The starting design is an 86-residue minibinder that lays two helices against its target, a RidA family protein from Sphingomonadales.

Target sequence: MAALVGALGLSAGAWAGPVEYYPTGAPPSARPFSEAVRVDDILYLSGEIGTTESGALASGGLPGEARQVMENIGAKLRKRGLGFDDVFKCTVMLADITRWAEFNAVYINYFKPGRLPARSAFGANGLALGAAVELECSAKFPD

Starting binder: GEEDEEDELSEEELEEEVEVLIESLEVYIENKKEGLESAGNKEKAEKYYEKGSKLLDDLKEEFENGDPDKIKDAKDELLEYISKVQ

Computed backbone of the complex, before any changes:
């Protein structure tokens, strides 16, 4: 009786649709967040900074870090069969908001005209590792 | 004073940033020209490409000359121009 009631009415959480967590590959104590999370047909990426495979920030200041951020995001999208054409929302965090034109000059080259994501951009008092930029994007899986 | 040095990019740091930026701006100017042409704005595309390319060539020239203040000025002028063009 109770199990059937739970399955019919009270188990709505179990029928709310899957949430899939994609790990960073690092221990949770080092990186207490997922690389990405999928809810229904939306992929939520964690924010990315411009680290290379060595874990160091890319050279070339804000332009160089921006290029690396975009490449890192691109790599994460490709792991899920997605590309920048599937991105619909981004949030830009800049250590120095006055330099957003330099960031834009790199960023915009990754998108097609007419398919620019919705976006917020703002200055932050500091970013991890002293990064010049962090970018958080979300994408939609095609039907 | 000594604080001035803490607030300025070194010549090497500026050169590294501008080199990456020049590469990105070359692609940006080409893509914007193509986008304007595709939208039926051929005259605007030609004006944009002519002026954008000139400002980019100016930046490249100043980059080769190595004067940080002139490099910054050329960079700022180009970025301001391209930010105004829809």
């Amino acid at each position: 009786m109770a199990a059937l009631v739970g399955a019919l009415g009270l188990s709505a959480g179990a029928w709310a649709g899957p949430v899939e967590y994609y790990p960073t590959g690092a221990p949770p104590s080092a990186r207490p967040f997922s690389e990405a999370v999928r809810v229904d047909d939306i992929l939520y990426l964690s924010g990315e900074i411009g680290t290379t495979e060595s874990g160091a920030l890319a050279s070339g200041g804000l332009p160089g870090e921006a290029r690396q951020v975009m490449e890192n995001i691109g790599a994460k999208l490709r792991k899920r069969g997605l590309g920048f054409d599937d991105v619909f929302k981004c949030t830009v965090m800049l250590a120095d908001i006055t330099r957003w034109a330099e960031f834009n000059a790199v960023y915009i080259n990754y998108f097609k005209p007419g398919r620019l994501p919705a976006r917020s951009a703002f200055g932050a008092n500091g970013l991890a590792l002293g990064a010049a930029v962090e970018l958080e994007c979300s994408a939609k899986f095609p039907d | 004073g000594e604080e001035d040095e803490e607030d300025e990019l070194s010549e090497e740091e500026l050169e590294e940033e501008v080199e990456v930026l020049i590469e990105s701006l070359e692609v940006y100017i080409e893509n914007k020209k193509e986008g304007l042409e595709s939208a039926g704005n051929k005259e605007k595309a030609e004006k944009y490409y002519e002026k954008g390319s000139k400002l980019l060539d100016d930046l490249k020239e100043e980059f080769e000359n190595g004067d940080p203040d002139k490099i910054k000025d050329a960079k700022d002028e180009l970025l301001e121009y391209i930010s105004k063009v829809q």

All structures and outcomes here are computed predictions, and none has been tested by experiment.

The binder's helix 1 supplies most of the interface. Its E17, V20 and L21 gather around the target's P63, while S24, L25, V27 and Y28 follow the target helix from A105 to N109. From helix 3, binder L79 rests against target A101 and E102. Salt bridges join binder E17 to target R99, binder E23 to target R67, and binder K75 to target E102.

Each mutant is built on the best design so far, called the template, and compared with it. Changes are always in the binder.

## Mutant 1: K75Y and L79R

K75 pairs with target E102, and L79 lies against target A101 and E102. The binder with K75Y and L79R is predicted to be a far weaker hit than the template. It finds no reliable placement on the target. Losing a salt bridge while putting a charge in place of a hydrophobic contact probably explains this.

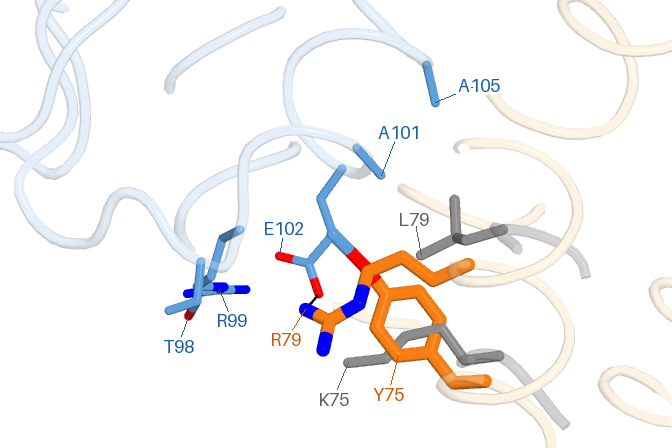
L79R and K75Y near target R99, A101, E102 and A105, with old side chains gray, new ones orange and target residues blue. Dashes in these pictures mark polar contacts in a single prediction; the text counts only contacts that most of the models share.

## Mutant 2: E16I and E17R

E16 grazes target S59 and G60; E17 lies along target G60, G61 and P63 and pairs with R99. With E16I and E17R, the binder is expected to bind far less strongly than the template. Its position becomes uncertain. Arginine at 17 would face another arginine, plausibly turning attraction into repulsion.

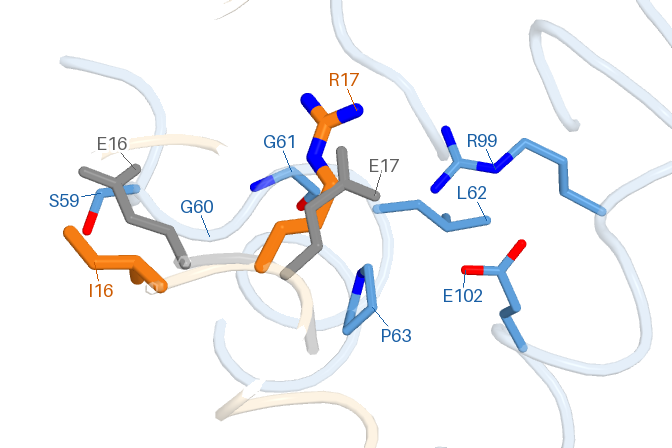
E17R and E16I laid onto the template's pose, near target S59, G60, P63 and R99.

## Mutant 3: E17F and E23D

E17 and E23 pair with target R99 and R67, respectively. In the prediction, E17F with E23D seems to hurt binding badly. No dependable arrangement emerges. Phenylalanine cannot form a salt bridge, and aspartate keeps the charge but may be too short to reach its partner.

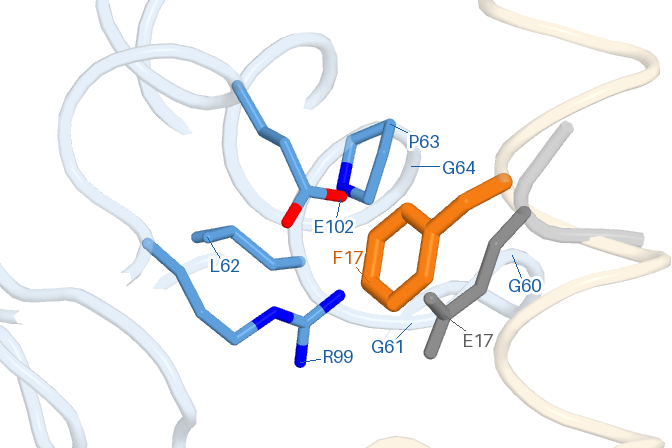
E17F laid onto the template's pose, near target G60, P63 and R99.

## Mutant 4: L21I and E23L

L21 sits against target P63 and E102, and E23 pairs with target R67. Computed against the template, L21I with E23L is strongly negative for binding. I21 keeps the same neighbours, but L23 makes no lasting contact. The missing salt bridge is the visible loss, though isoleucine's branching near the backbone may also cost something.

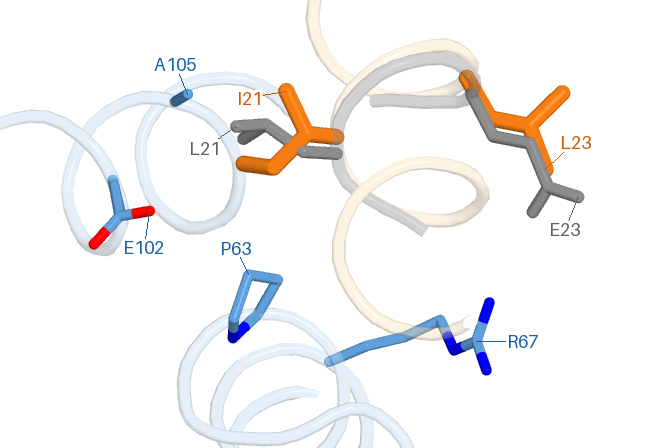
L21I and E23L near target P63, R67 and E102.

## Mutant 5: E16F and V27L

E16 only skims target S59 and G60, while V27 rests on target N109. The predicted affinity with E16F and V27L is lower than the template's. F16 now presses against target S59 and G60, and L27 still meets N109. These contacts do not explain the decline, but they show that more contact need not improve a design.

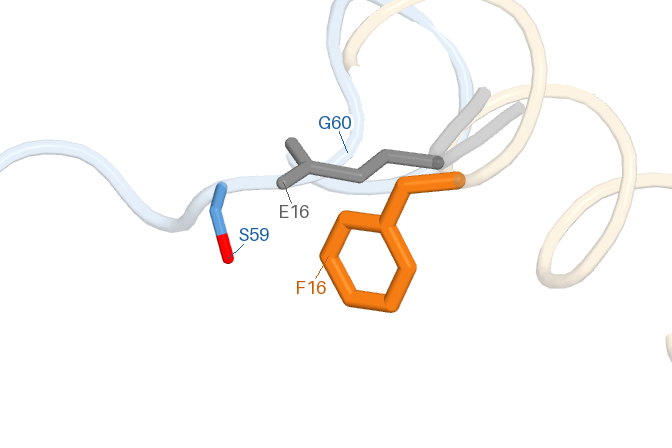
E16F beside target S59 and G60.

## Mutant 6: L21I and K75A

L21 touches target P63 and E102, and K75 offsets the charge of that same glutamate. The binder with L21I and K75A is modelled as a far weaker hit. It has no well-defined placement. Since L21I stayed in place in mutant 4, suspicion falls on the lost lysine, although neither change is tested alone.

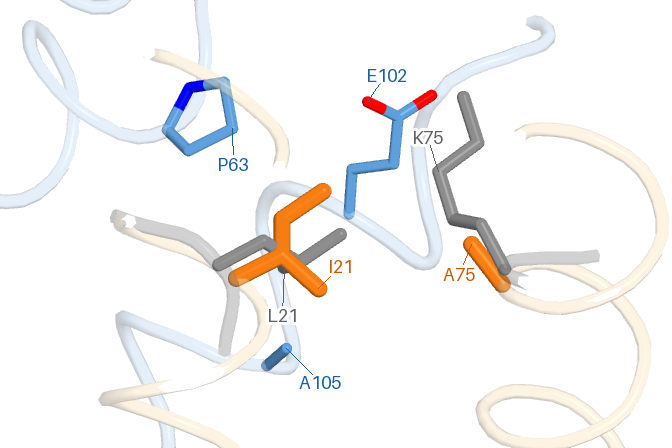
L21I and K75A near target P63, E102 and A105.

## Mutant 7: V20G and S24M

V20 covers target P63 and G64; S24 sits against target V106, with a backbone hydrogen bond to N109. The V20G and S24M mutant is predicted to bind much less strongly than the template. How it docks is unresolved. Glycine removes a hydrophobic contact and tends to loosen helices, while methionine may be too long for its place.

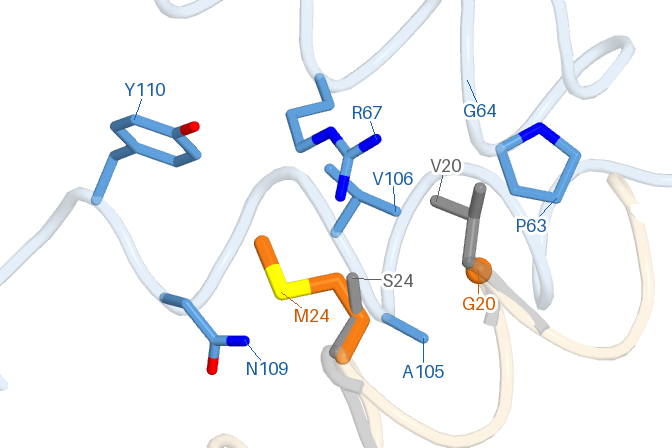
S24M and V20G laid onto the template's pose, near target P63, G64, V106 and N109.

## Mutant 8: E16D and N31Q

Both residues are peripheral: E16 brushes target S59 and G60, and N31 brushes target N109. As modelled, E16D with N31Q appears to hurt binding greatly. D16 grazes target G60, Q31 grazes target I108 and N109, and binder L79 loses target A101. Such modest shifts hardly account for so large a drop.

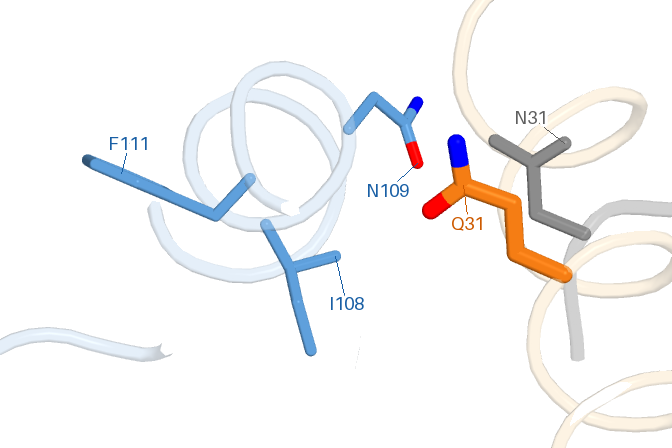
N31Q near target I108, N109 and F111.

## Mutant 9: E15K and S24A

E15 has no regular contact with the target, whereas S24 meets target V106 and N109. The computed outcome of E15K with S24A is positive for binding, and this mutant becomes the template. A24 keeps the V106 contact and the backbone hydrogen bond to N109; K15 stays off the interface. Alanine favors helices and may suit the nonpolar valine better, while lysine could ease repulsion within this very acidic helix. Either could be responsible.

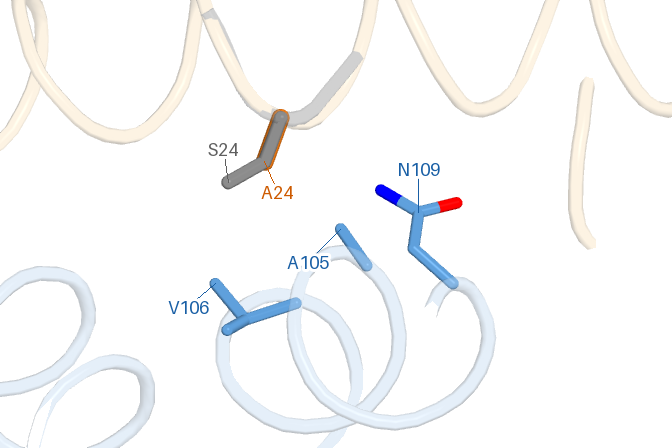
S24A beside target A105, V106 and N109.

## Mutant 10: L25F and I82M

L25 lies against target A105, and I82, on helix 3, makes no consistent contact. With L25F and I82M, predicted affinity is higher than the template's, so both are carried forward. F25 touches target A105 only lightly here, but M82 now reaches it. Alanine's small side chain leaves room that the two may fill together, with flexible methionine drawing helix 3 further into the interface.

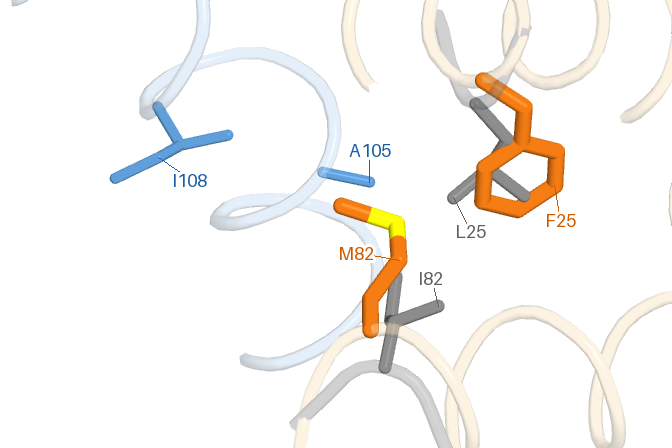
L25F and I82M near target A105 and I108.

## Mutant 11: A24L and Y28F

A24 touches target V106 and Y28 touches target I108, each with a backbone hydrogen bond to N109. The binder with A24L and Y28F is a far weaker predicted hit than the template. L24 shifts to target R67, and F28 to target V106, N109 and Y110. Both hydrogen bonds vanish, and binder V20, V27 and L79 lose contacts. Leucine's bulk may be pushing the helix out of position.

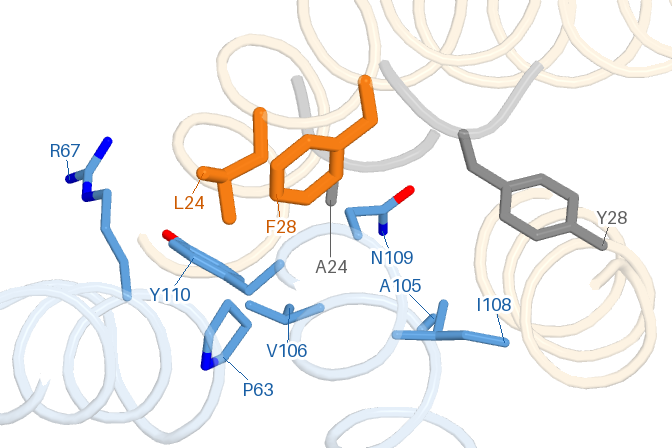
Y28F and A24L among target R67, V106, I108, N109 and Y110.

## Mutant 12: S83E

S83, on helix 3, has no persistent target contact. The S83E mutant is expected to bind about as strongly as the template, and the change is not kept. E83 just reaches target A101, and binder E17 picks up target G60. This edge position apparently accepts a charge but offers it no partner.

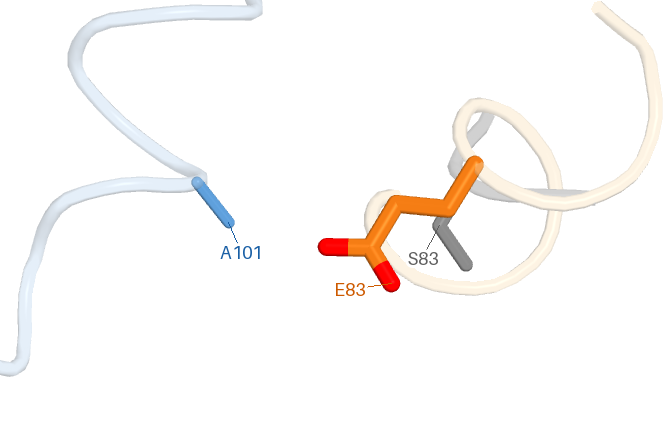
S83E near target A101.

## Mutant 13: E17S

E17 lies against target G61 and P63 and pairs with R99, though it is also close to the like-charged E102. In the prediction, E17S seems to hurt binding. S17 touches target G60 and P63 but forms no salt bridge. This single change suggests that glutamate's reach and attraction to R99 outweigh any repulsion from E102.

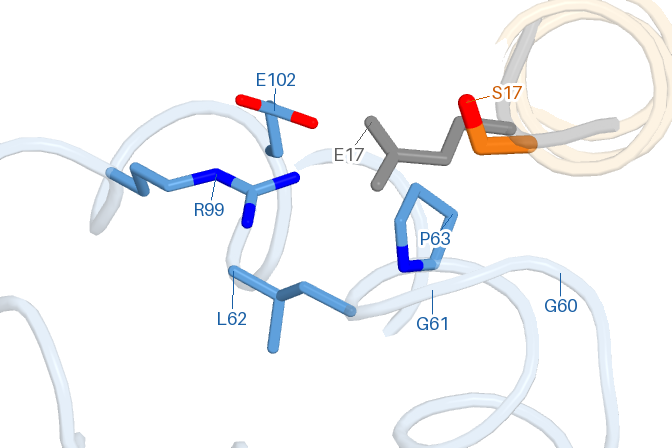
E17S near target G60, P63, R99 and E102.

## Mutant 14: A24L and V27I

A24 sits against target V106 and hydrogen-bonds to N109, which V27 also touches. Computed against the template, A24L with V27I is strongly negative for binding. L24 meets target R67 and V106 but loses the hydrogen bond, and I27 comes off the target. Binder V20, L79 and M82 also lose contacts. The resemblance to mutant 11 suggests that leucine wedges the surfaces apart.

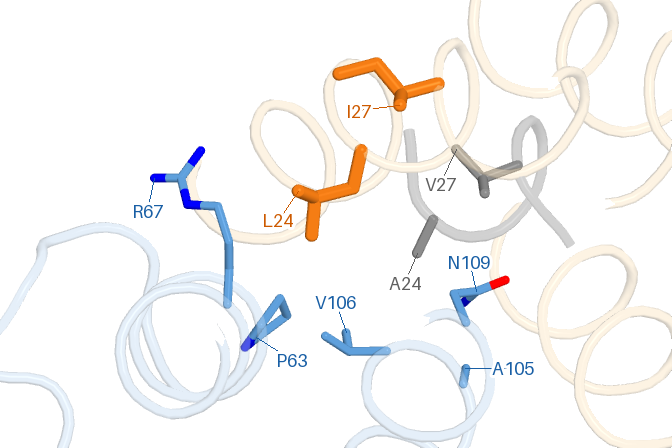
A24L and V27I near target R67, V106 and N109.

## Mutant 15: A24I and L79F

A24 contacts target V106 and N109, and L79 contacts target A101 and E102. The modelled affinity with A24I and L79F is lower than the template's. Both new residues keep those contacts and add target A105, while binder V20 loses target R67. The backbone hydrogen bond survives, perhaps softening the loss, but extra bulk may crowd the area around A105.

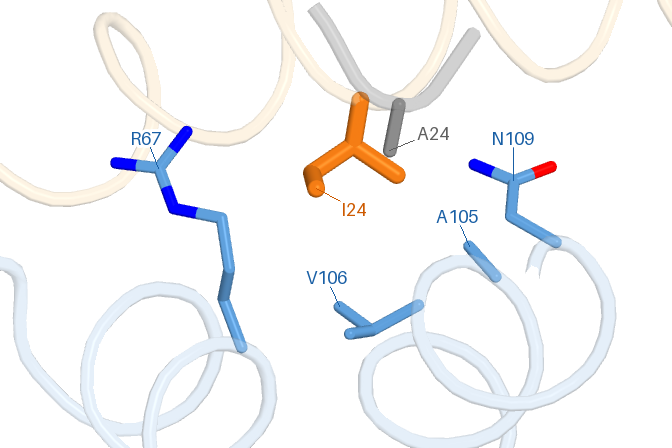
A24I near target R67, A105, V106 and N109.

## Mutant 16: A24Q and L79I

Again, A24 faces target V106 and N109, and L79 faces target A101 and E102. The binder with A24Q and L79I is predicted to be a far weaker hit. It settles into no trustworthy position. Glutamine would bring a long polar side chain into an apparently tight space, and isoleucine may not reproduce leucine's fit.

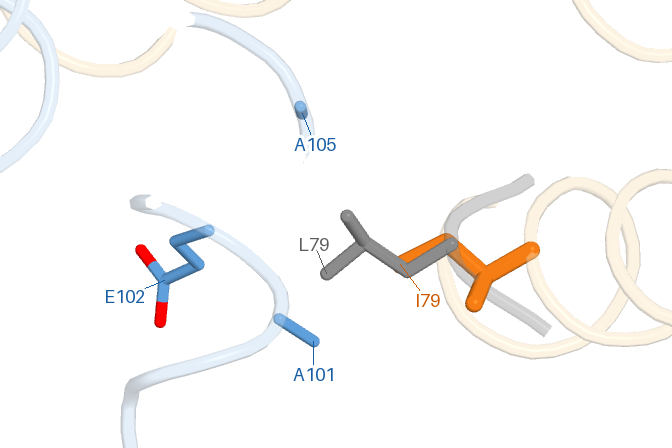
L79I laid onto the template's pose, near target A101, E102 and A105.

## Mutant 17: E17Q and E23P

E17 forms its salt bridge with target R99, and E23 with target R67. The E17Q and E23P mutant is expected to bind far less strongly than the template. Q17 lies along target G60, G61 and P63 and hydrogen-bonds to R99, but P23 loses touch with the target, and binder M82 leaves target A105. Both charge pairs are gone, and proline probably distorts helix 1 as well.

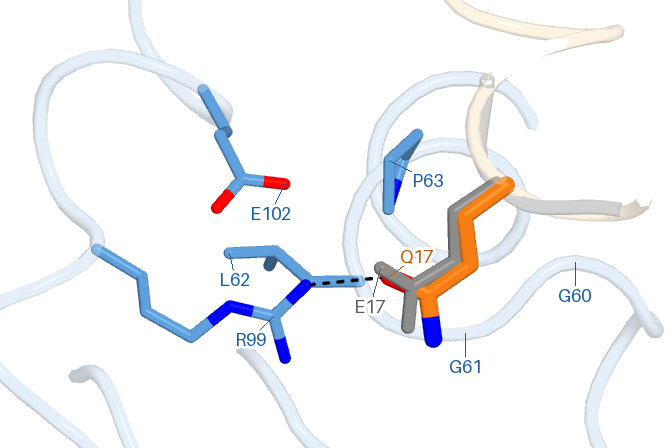
E17Q near target G60, G61, P63 and R99.

## Mutant 18: L78F

L78, on helix 3, makes no sustained contact with the target. As modelled, L78F seems to help binding, and this mutant becomes the template. F78 also stays off the interface, so target contacts do not explain the gain. The larger ring may improve the binder's own packing and steady its helices.

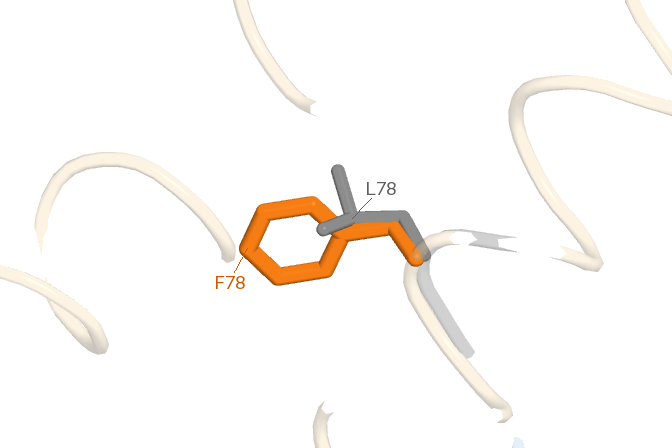
L78F, with no target residue close enough to be drawn.

## Mutant 19: E17L and E23Y

E17 and E23 still pair with target R99 and R67. The computed outcome of E17L with E23Y is strongly negative for binding. The binder can no longer be placed with any certainty. Neither new residue is charged, and their nonpolar bulk is probably a poor substitute beside arginines.

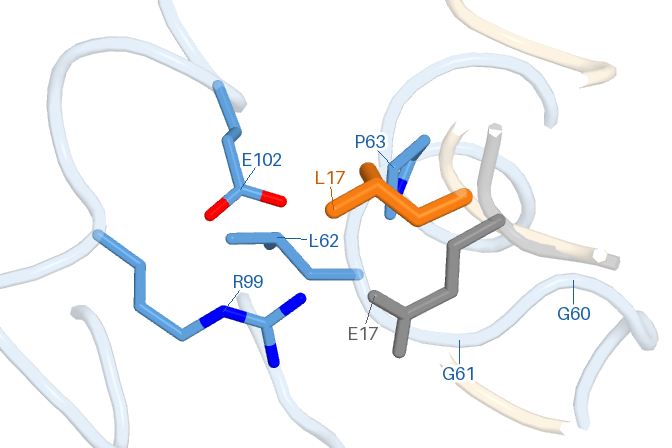
E17L laid onto the template's pose, near target G61, P63 and R99.

## The final design

The best design overall is mutant 18, which carries E15K, S24A, L25F, L78F and I82M. It is predicted to bind far better than the start, with a confidently modelled interface.

Final binder: GEEDEEDELSEEELKEEVEVLIEAFEVYIENKKEGLESAGNKEKAEKYYEKGSKLLDDLKEEFENGDPDKIKDAKDEFLEYMSKVQ

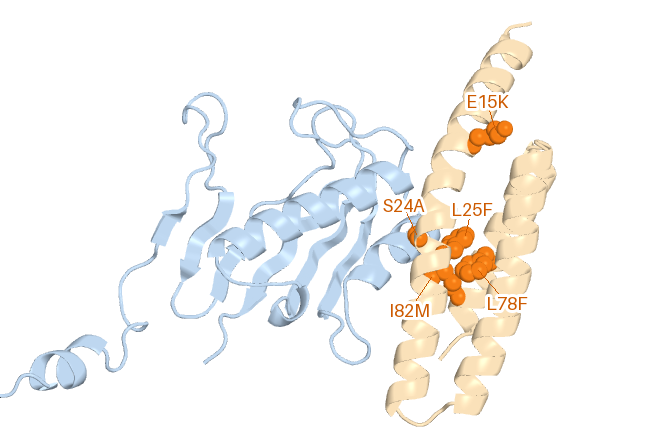
The final complex, with the target pale blue, the binder pale orange and side chains that differ from the start as orange spheres.

## What this target wants

The predictions favor a nonpolar contact strip bordered by complementary charges. They favor binder glutamates at 17 and 23, facing target R99 and R67, and lysine at 75, facing target E102. Every mutant that replaces one of these fares worse, although only position 17 is changed alone.

Between the charges, the favored design places binder V20 and L21 on target P63, F25 and M82 on target A105, and L79 on target A101 and E102. Binder V27 and Y28 meet target N109 and I108, respectively. Binder position 24 appears to need a small side chain such as alanine, which lets the helix lie close to target V106 and N109. Behind the interface, phenylalanine is favored at binder position 78.

The predictions argue against removing or reversing the paired charges, putting anything bulky at 24, or introducing glycine or proline into helix 1, though most of that evidence comes from double changes. Extra contact at the rim, at binder position 16 or 83, brings no predicted gain in these mutants.